Designing a nanobody against S100-B

The binder covers a largely hydrophobic surface of the calcium-binding protein S100-B, made of two helices and a neighbouring loop, with charged residues around the rim. All structures and outcomes here come from computation, so they are likely but unverified by experiment.

Target sequence: MSELEKAMVALIDVFHQYSGREGDKHKLKKSELKELINNELSHFLEEIKEQEVVDKVMETLDEDGDGECDFQEFMAFVAMVTTACHEFFEHE

Starting nanobody: QVQLQESGGGLVQPGGSLRLSCAASGSDGPILAMGWYRQVPGKERELVATILMGGDTRFADSARGRFTISRGNAKNTVYLQMNNLKPEDTAVYYCWSYSLEKPNLGTWGQGTQVTVSS

Folding the sequences together gives this model.
């Protein structure tokens, strides 16, 4: 597998690891999203300690208004974070 | 809309130090990255330093070893500590931020003047 393909598999695996814990195993609840961010993105994002922050993140991601984050919404989130990191790396 | 408040600029002698601060407010979502650019009249803005809000930092070669970027205790506040300043550091310094919101665009501050001369 290419490096890009490995990265894509890792994204799928991480999403599944957190979405598979409770309820609908194909979607992330607020609590699962919070844990994913705090455990897997700790170098990129400030640790989420307050419920208000979790609510804001979910509100930004939840296009269909169901209060949970599906895989497509998770990928949009990853794109936003990666775009911020891209600015970080763009200046040699 | 995100608003950036810069402060700390001024006139300093070569070899001196200044500390710039930038506070972001009005963001719908969390701030993902903040940083500092500078611009000399007639030239393009150039990166000085960036920080991801998780803590990772990057520096332009011209700033490495002399400048430090850090997060403040206040939410969405960053500092640029500039030590051993040289005349070529004279520029307008702009804070920059990138937030998790739609549309997902970067935001620039109004700029603060730093002048290094004897």
């Amino acid at each position: 597998m290419s490096e890009l393909e490995k990265a894509m598999v890792a994204l799928i695996d991480v999403f599944h690891q957190y979405s598979g814990r409770e309820g609908d195993k194909h979607k992330l609840k607020k609590s699962e999203l919070k844990e994913l961010i705090n455990n897997e993105l700790s170098h990129f994002l400030e640790e989420i300690k307050e419920q208000e922050v979790v609510d804001k993140v979910m509100e930004t991601l939840d296009e269909d208004g169901d209060g949970e984050c599906d895989f497509q919404e998770f990928m949009a989130f990853v794109a936003m974070v990666t775009t911020a990191c891209h600015e970080f790396f763009e200046h040699e | 809309q995100v608003q950036l408040q810069e402060s700390g600029g001024g006139l300093v002698q070569p070899g001196g130090s200044l500390r710039l601060s930038c506070a972001a407010s009005g963001s719908d979502g969390p701030i993902l990255a903040m940083g500092w650019y500078r611009q000399v009249p007639g030239k393009e803005r150039e990166l000085v330093a960036t920080i991801l809000m998780g803590g990772d930092t990057r520096f332009a070669d011209s700033a490495r070893g002399r400048f430090t970027i850090s997060r403040g205790n206040a939410k969405n506040t960053v500092y640029l500590q500039m030590n051993n300043l040289k005349p070529e550091d004279t520029a307008v310094y702009y804070c920059w931020s990138y937030s998790l919101e739609k549309p997902n665009l970067g935001t620039w501050g109004q700029g603060t003047q730093v002048t290094v001369s004897s």

Numbering runs sequentially along each chain, with no antibody scheme. At the start, the binder's CDR1 lies against target K56, V57, M80 and A84. CDR2 meets target F44, C85, F88 and F89, while CDR3 reaches from target V57 and T60 across to F77, M80 and E87. Every mutation is in the binder, and each design is built on and compared with the current lead, the best design so far.

Design 1. The binder receives A33I in CDR1, and predicted binding stays about the same. A33 only grazes target A84. Isoleucine adds hydrophobic bulk, but the variant cannot be placed reliably on the target, so its contacts are unknown. The starting sequence remains the current lead.

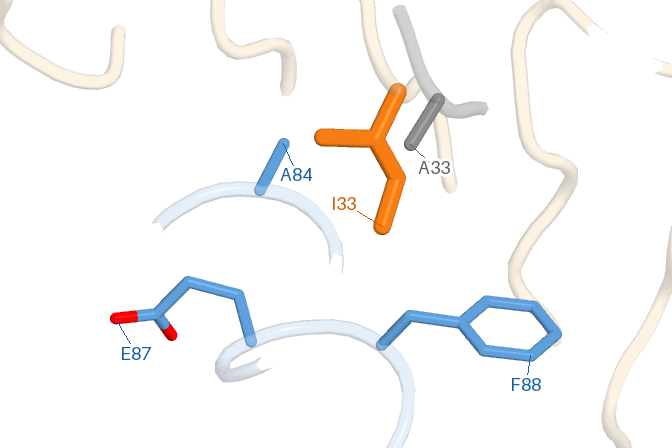
A33I near target A84, E87 and F88, with the old side chain gray, the new one orange and target residues blue. Only one of the repeated predictions is pictured each time, with dashes for its possible hydrogen bonds; the text counts only contacts that most of the models share.

Design 2. G29P/L52D pushes predicted binding downward. G29 in CDR1 has no lasting contact, whereas L52 in CDR2 rests against target F44, C85 and F88. No dependable complex emerges. A carboxylate is plausibly a poor fit among those nonpolar side chains, although proline could also distort CDR1. Both mutations are dropped.

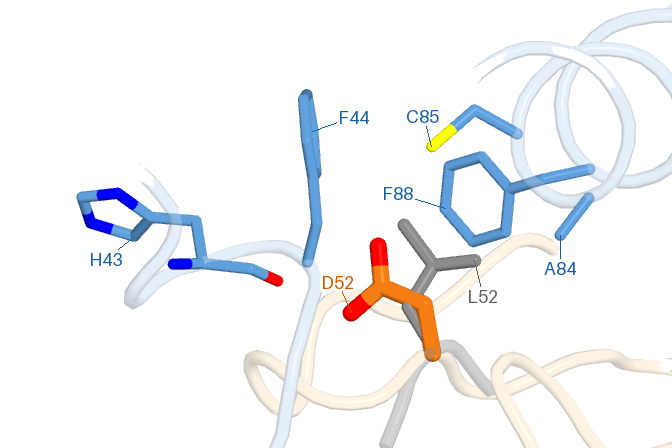
L52D overlaid on the earlier pose, with target F44, C85 and F88.

Design 3. In the L32M/A33E/M53N/L100V variant, the modelled hold on the target is weaker. In the current lead, L32 covers target M80 and A84, L100 in CDR3 meets target V57, T60, F77 and M80, and the other two positions make only glancing contact. The new arrangement is uncertain. Shortening L100 may leave hydrophobic surface uncovered, but any of these discarded mutations could contribute.

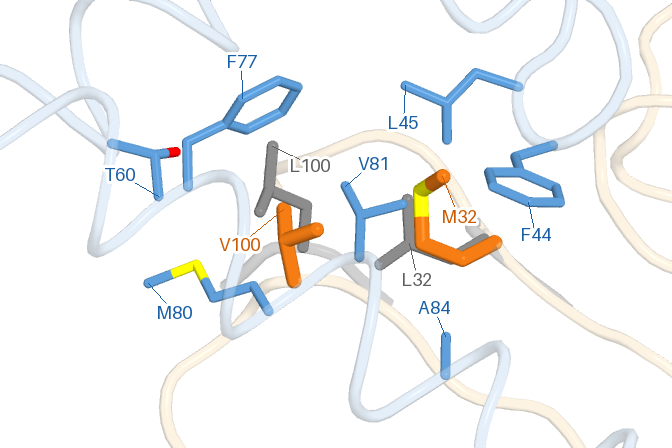
L100V and L32M overlaid on the earlier pose, with target L45, F77, M80 and A84.

Design 4. For A33I/M53S/G54S/D56G, the prediction is weakened binding, with no well-defined pose. Binder G54 originally forms a backbone hydrogen bond with target F44, while the other positions lie at the fringe. Since A33I alone is neutral, suspicion falls on the CDR2 mutations: moving a glycine may change which shapes the loop can adopt. The current lead stands.

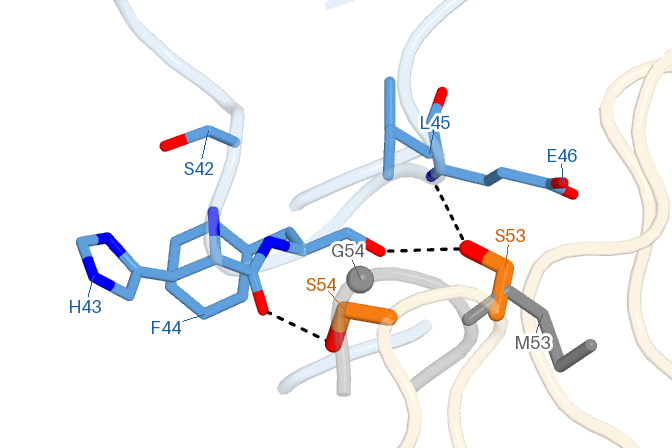
G54S and M53S beside the target loop from S42 to E46.

Design 5. The next change is P30Q/T50M/Y98R/E101S, and the predicted hold is much tighter. In CDR3, Y98 lies against target T83 and A84; arginine keeps the A84 contact and adds a salt bridge to target E87. In CDR2, T50 hardly reaches target F88, while the longer methionine presses against E87 and F88. Q30 loosens the contact that proline had with target V57, and position 101 stays marginal.

Elsewhere, binder D56 gains a hydrogen bond to target H43, while binder G54 and K102 lose theirs to the target backbone. Charge pairing and fuller coverage of target F88 are plausible reasons for the gain, though no mutation is tested alone. All four enter the current lead.

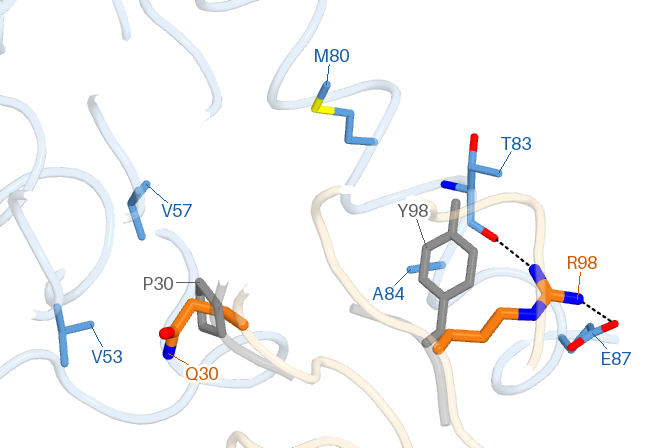
Y98R and P30Q with target V53, V57, A84 and E87.

Design 6. D56E is made in CDR2, and the computed outcome is a steep decline. Both acids lie against target H43 and F88, but only aspartate hydrogen-bonds to H43. Binder L52 also loses target F89, and the returning backbone bond from binder G54 to target F44 does not compensate. The longer glutamate apparently keeps a charge beside aromatic rings without a partner to satisfy it. Aspartate stays.

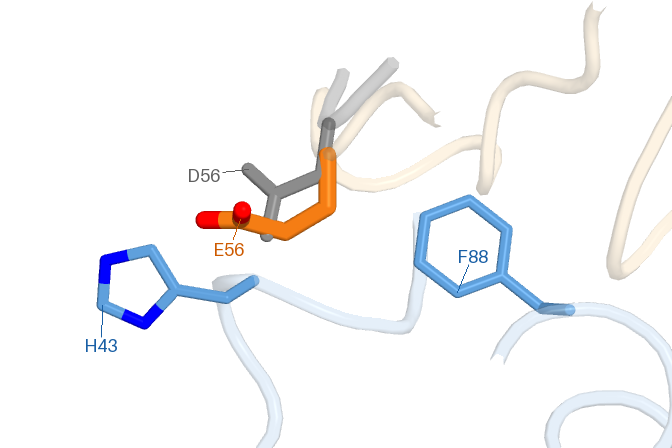
D56E with target H43 and F88.

Design 7. M53K/R98Y sends predicted binding sharply down, and the binder has no reliable placement. Restoring tyrosine removes the positive charge that pairs with target E87, while lysine puts a charge where M53 skims target F44, L45 and E46. The result fits a useful role for R98, but M53K could share the blame. Neither is kept.

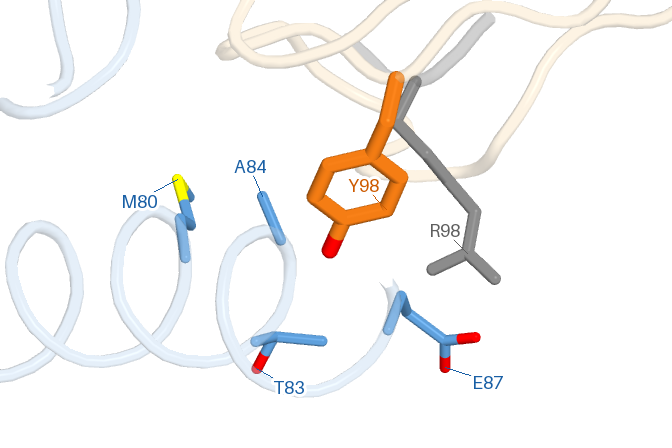
R98Y with target M80, T83, A84 and E87.

Design 8. With S27D in CDR1, the modelled hold is essentially unchanged. Serine has no consistent contact; aspartate forms a salt bridge with target K56, and binder Q30 settles against target V57. An exposed ion pair may gain little because water already solvates both charges well. The mutation is not adopted here.

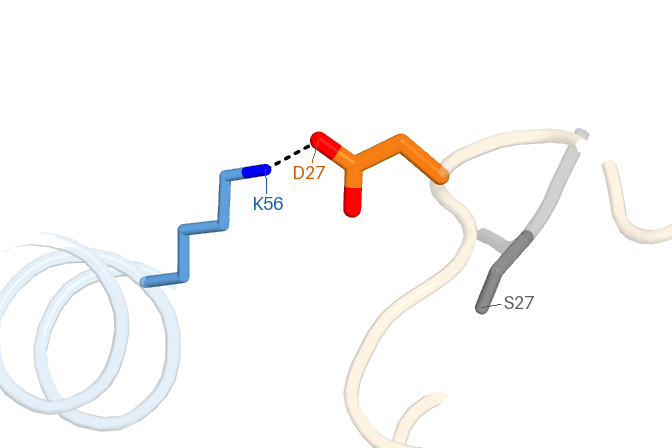
S27D with target K56.

Design 9. For L52F/D56N, the predicted verdict is much weaker binding. In the current lead, L52 fits against target C85, F88 and F89, and D56 hydrogen-bonds to target H43. The variant's contacts cannot be established. Phenylalanine may be too bulky for the leucine site, or neutral asparagine may pair less well with the histidine. Both are set aside.

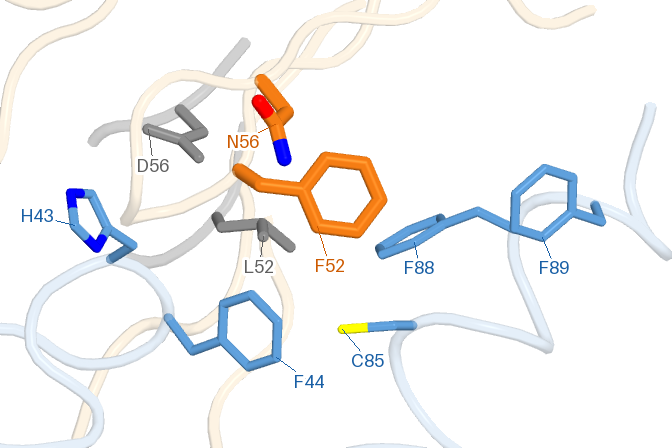
L52F and D56N with target H43, C85, F88 and F89.

Design 10. Changing CDR2 by L52S/G54P/D56L/R58N leaves the predicted hold far looser, with no trustworthy pose. Before mutation, R58 lies on target F88 and hydrogen-bonds to the backbone of target E87, F88 and E90, a reach asparagine probably lacks. Serine also removes hydrophobic bulk, proline constrains the loop, and leucine cannot make the side-chain bond to target H43. These effects cannot be separated, and the set is dropped.

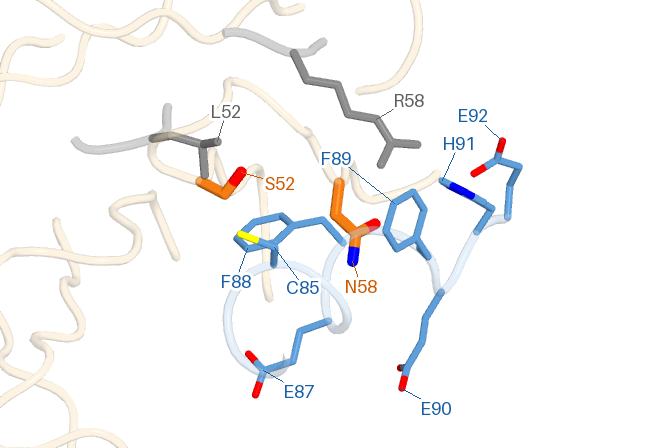
L52S and R58N with target C85 and residues E87 to E92.

Design 11. The binder receives L32F/L52I/M53A/G55I, and predicted binding falls steeply. In the current lead, L32 nestles against target L45, V81 and A84, L52 meets target C85, F88 and F89, and M53 and G55 brush the target loop. The new complex is unresolved. Every replacement is nonpolar, which suggests that shape and backbone freedom matter as well as hydrophobicity. None is retained.

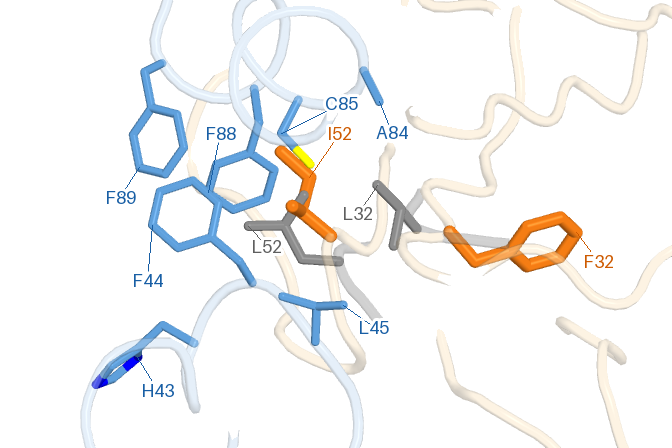
L52I and L32F overlaid on the earlier pose, with target L45, A84, C85 and F88.

Design 12. M53R/D56Y/S99T/L100I drives computed binding far downward, again without a reliable structure. L100 previously covers target T60, F77 and M80, D56 bonds to target H43, and M53 and S99 are peripheral. Branching close to the backbone at 99 and 100 could reshape CDR3, while the large new CDR2 residues could crowd the target loop. The current lead is unchanged.

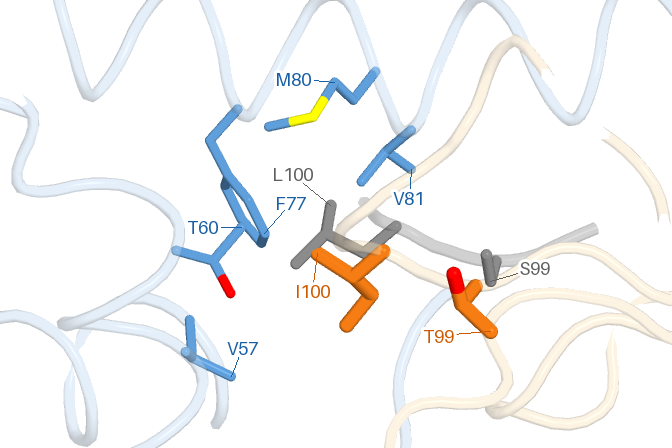
L100I and S99T with target T60, F77 and M80.

Design 13. In the S27D/G106N variant, the predicted hold is stronger. Neither position, in CDR1 and CDR3 respectively, keeps a steady target contact before or after, so the contacts do not explain the gain. Because S27D alone is neutral, G106N or the combination is the likely source. Both join the current lead.

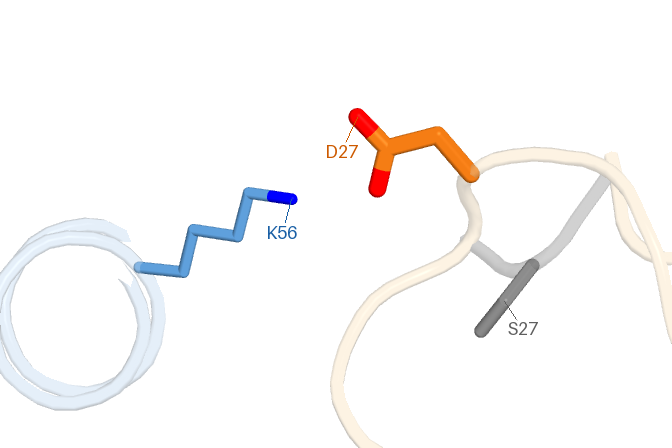
S27D shown with target K56.

Design 14. For D56I alone, the prediction is improved binding. Aspartate hydrogen-bonds to target H43 and touches F88; isoleucine lies against target H43, F44 and F89 and bonds to H43 backbone to backbone. Binder G54 and G55 add backbone bonds to target F44 and H43, respectively. Binder L32 loses target L45 and V81, and binder L47 gains target F88 as L52 leaves it.

Like glutamate, isoleucine gives up the aspartate's hydrogen bond, but it appears to repay the loss with uncharged packing and closer pairing of the two backbones. D56I is carried forward.

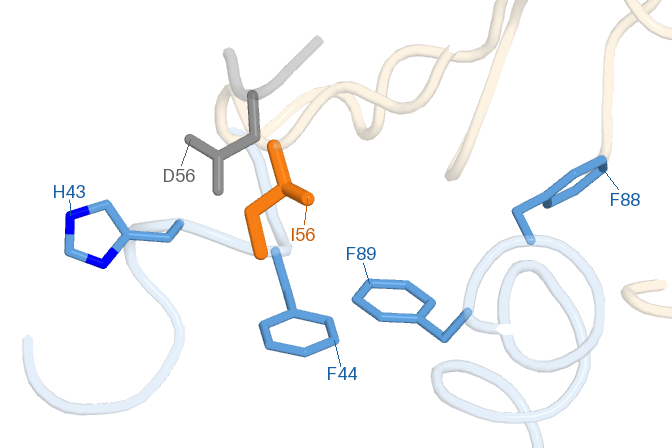
D56I with target H43, F44, F88 and F89.

Design 15. The change is G55A/R98L, and the modelled hold is much looser. R98 has a salt bridge to target E87, a hydrogen bond to the backbone of target A84, and contact with A84 and F88. Leucine offers only packing on target T83 and A84. The binder also shifts pose, so that A55 meets target V53 and K56 in place of glycine's backbone bond to target H43. Losing either anchor could explain the shift, and both mutations are dropped.

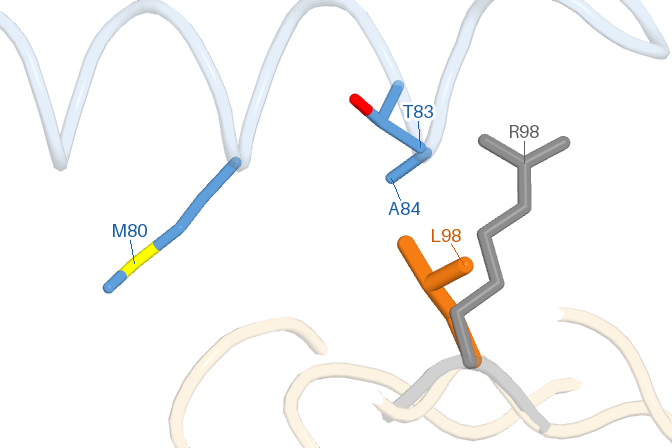
R98L with target M80, T83 and A84, the old binder overlaid on the new pose.

Design 16. M50Y/L100I is introduced, and the predicted outcome is a large decline. Tyrosine keeps methionine's contact with target F88, although binder R58 loses that ring. Isoleucine retains only target F77 from leucine's site on T60, F77 and M80, and binder P103 leaves target T83 and A84. A new hydrogen bond from binder Q30 to the backbone of target E46 is not enough. CDR3 seems less well seated, though either mutation may be responsible. Neither is kept.

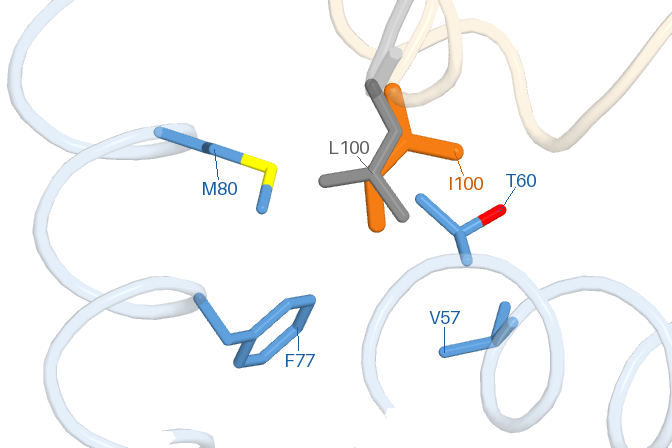
L100I with target V57, T60, F77 and M80.

Design 17. Q30I/L32R in CDR1 pulls predicted binding strongly downward. Isoleucine loses glutamine's contact with target V57. Arginine keeps leucine's contact with target A84 and adds L45, but brings a charge onto nonpolar surface. Binder G54 and G55 also lose their backbone bonds to the target loop, despite some new contacts elsewhere. Accommodating that charge may displace CDR2, although the effect of Q30I is not separable. The pair is discarded.

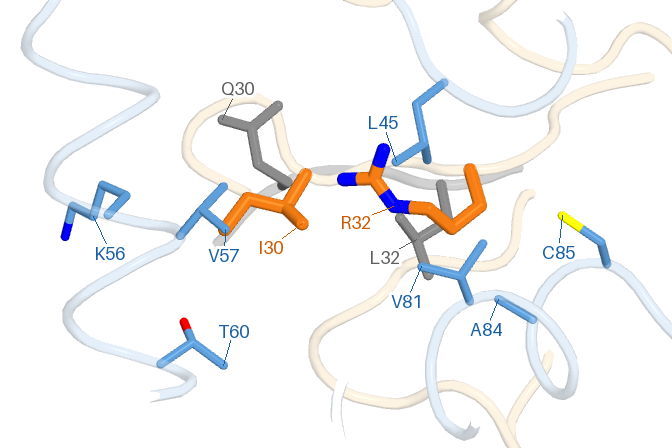
L32R and Q30I with target L45, V57 and A84.

The best overall is design 14, carrying S27D/P30Q/T50M/D56I/Y98R/E101S/G106N. It is predicted to bind far better than the starting nanobody, with moderate confidence in the modelled interface.

Final sequence: QVQLQESGGGLVQPGGSLRLSCAASGDDGQILAMGWYRQVPGKERELVAMILMGGITRFADSARGRFTISRGNAKNTVYLQMNNLKPEDTAVYYCWSRSLSKPNLNTWGQGTQVTVSS

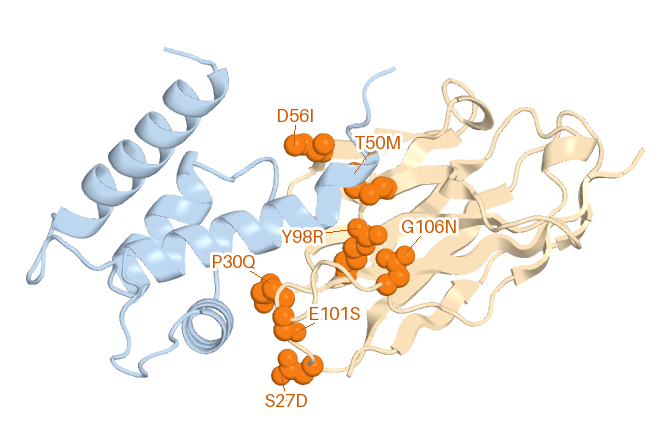
The final complex, with the target pale blue, the binder pale orange and side chains that differ from the start as orange spheres.

What does this target want? The predictions favor aliphatic side chains on its aromatic patch: binder I56 against target H43, F44 and F89, binder L52 against target F44 and C85, and binder M50 against target F88. Glycines at binder 54 and 55 accompany backbone pairing with the target loop. Along the helices, the predictions favor leucine at binder 32, over target A84, and at binder 100, over target T60, F77 and M80. Arginine suits the rim, with binder R98 pairing with target E87 and binder R58 lying across target F88 and F89.

They argue against glutamate at binder 56 and, less directly, against charges at 32 or 52, reshaping the leucines at 52 or 100, replacing the two glycines, or removing R98. The preferences at 56 are the firmest, because they rest on single mutations, whereas the others come from combinations. An exposed salt bridge to target K56 is, by itself, expected to add little.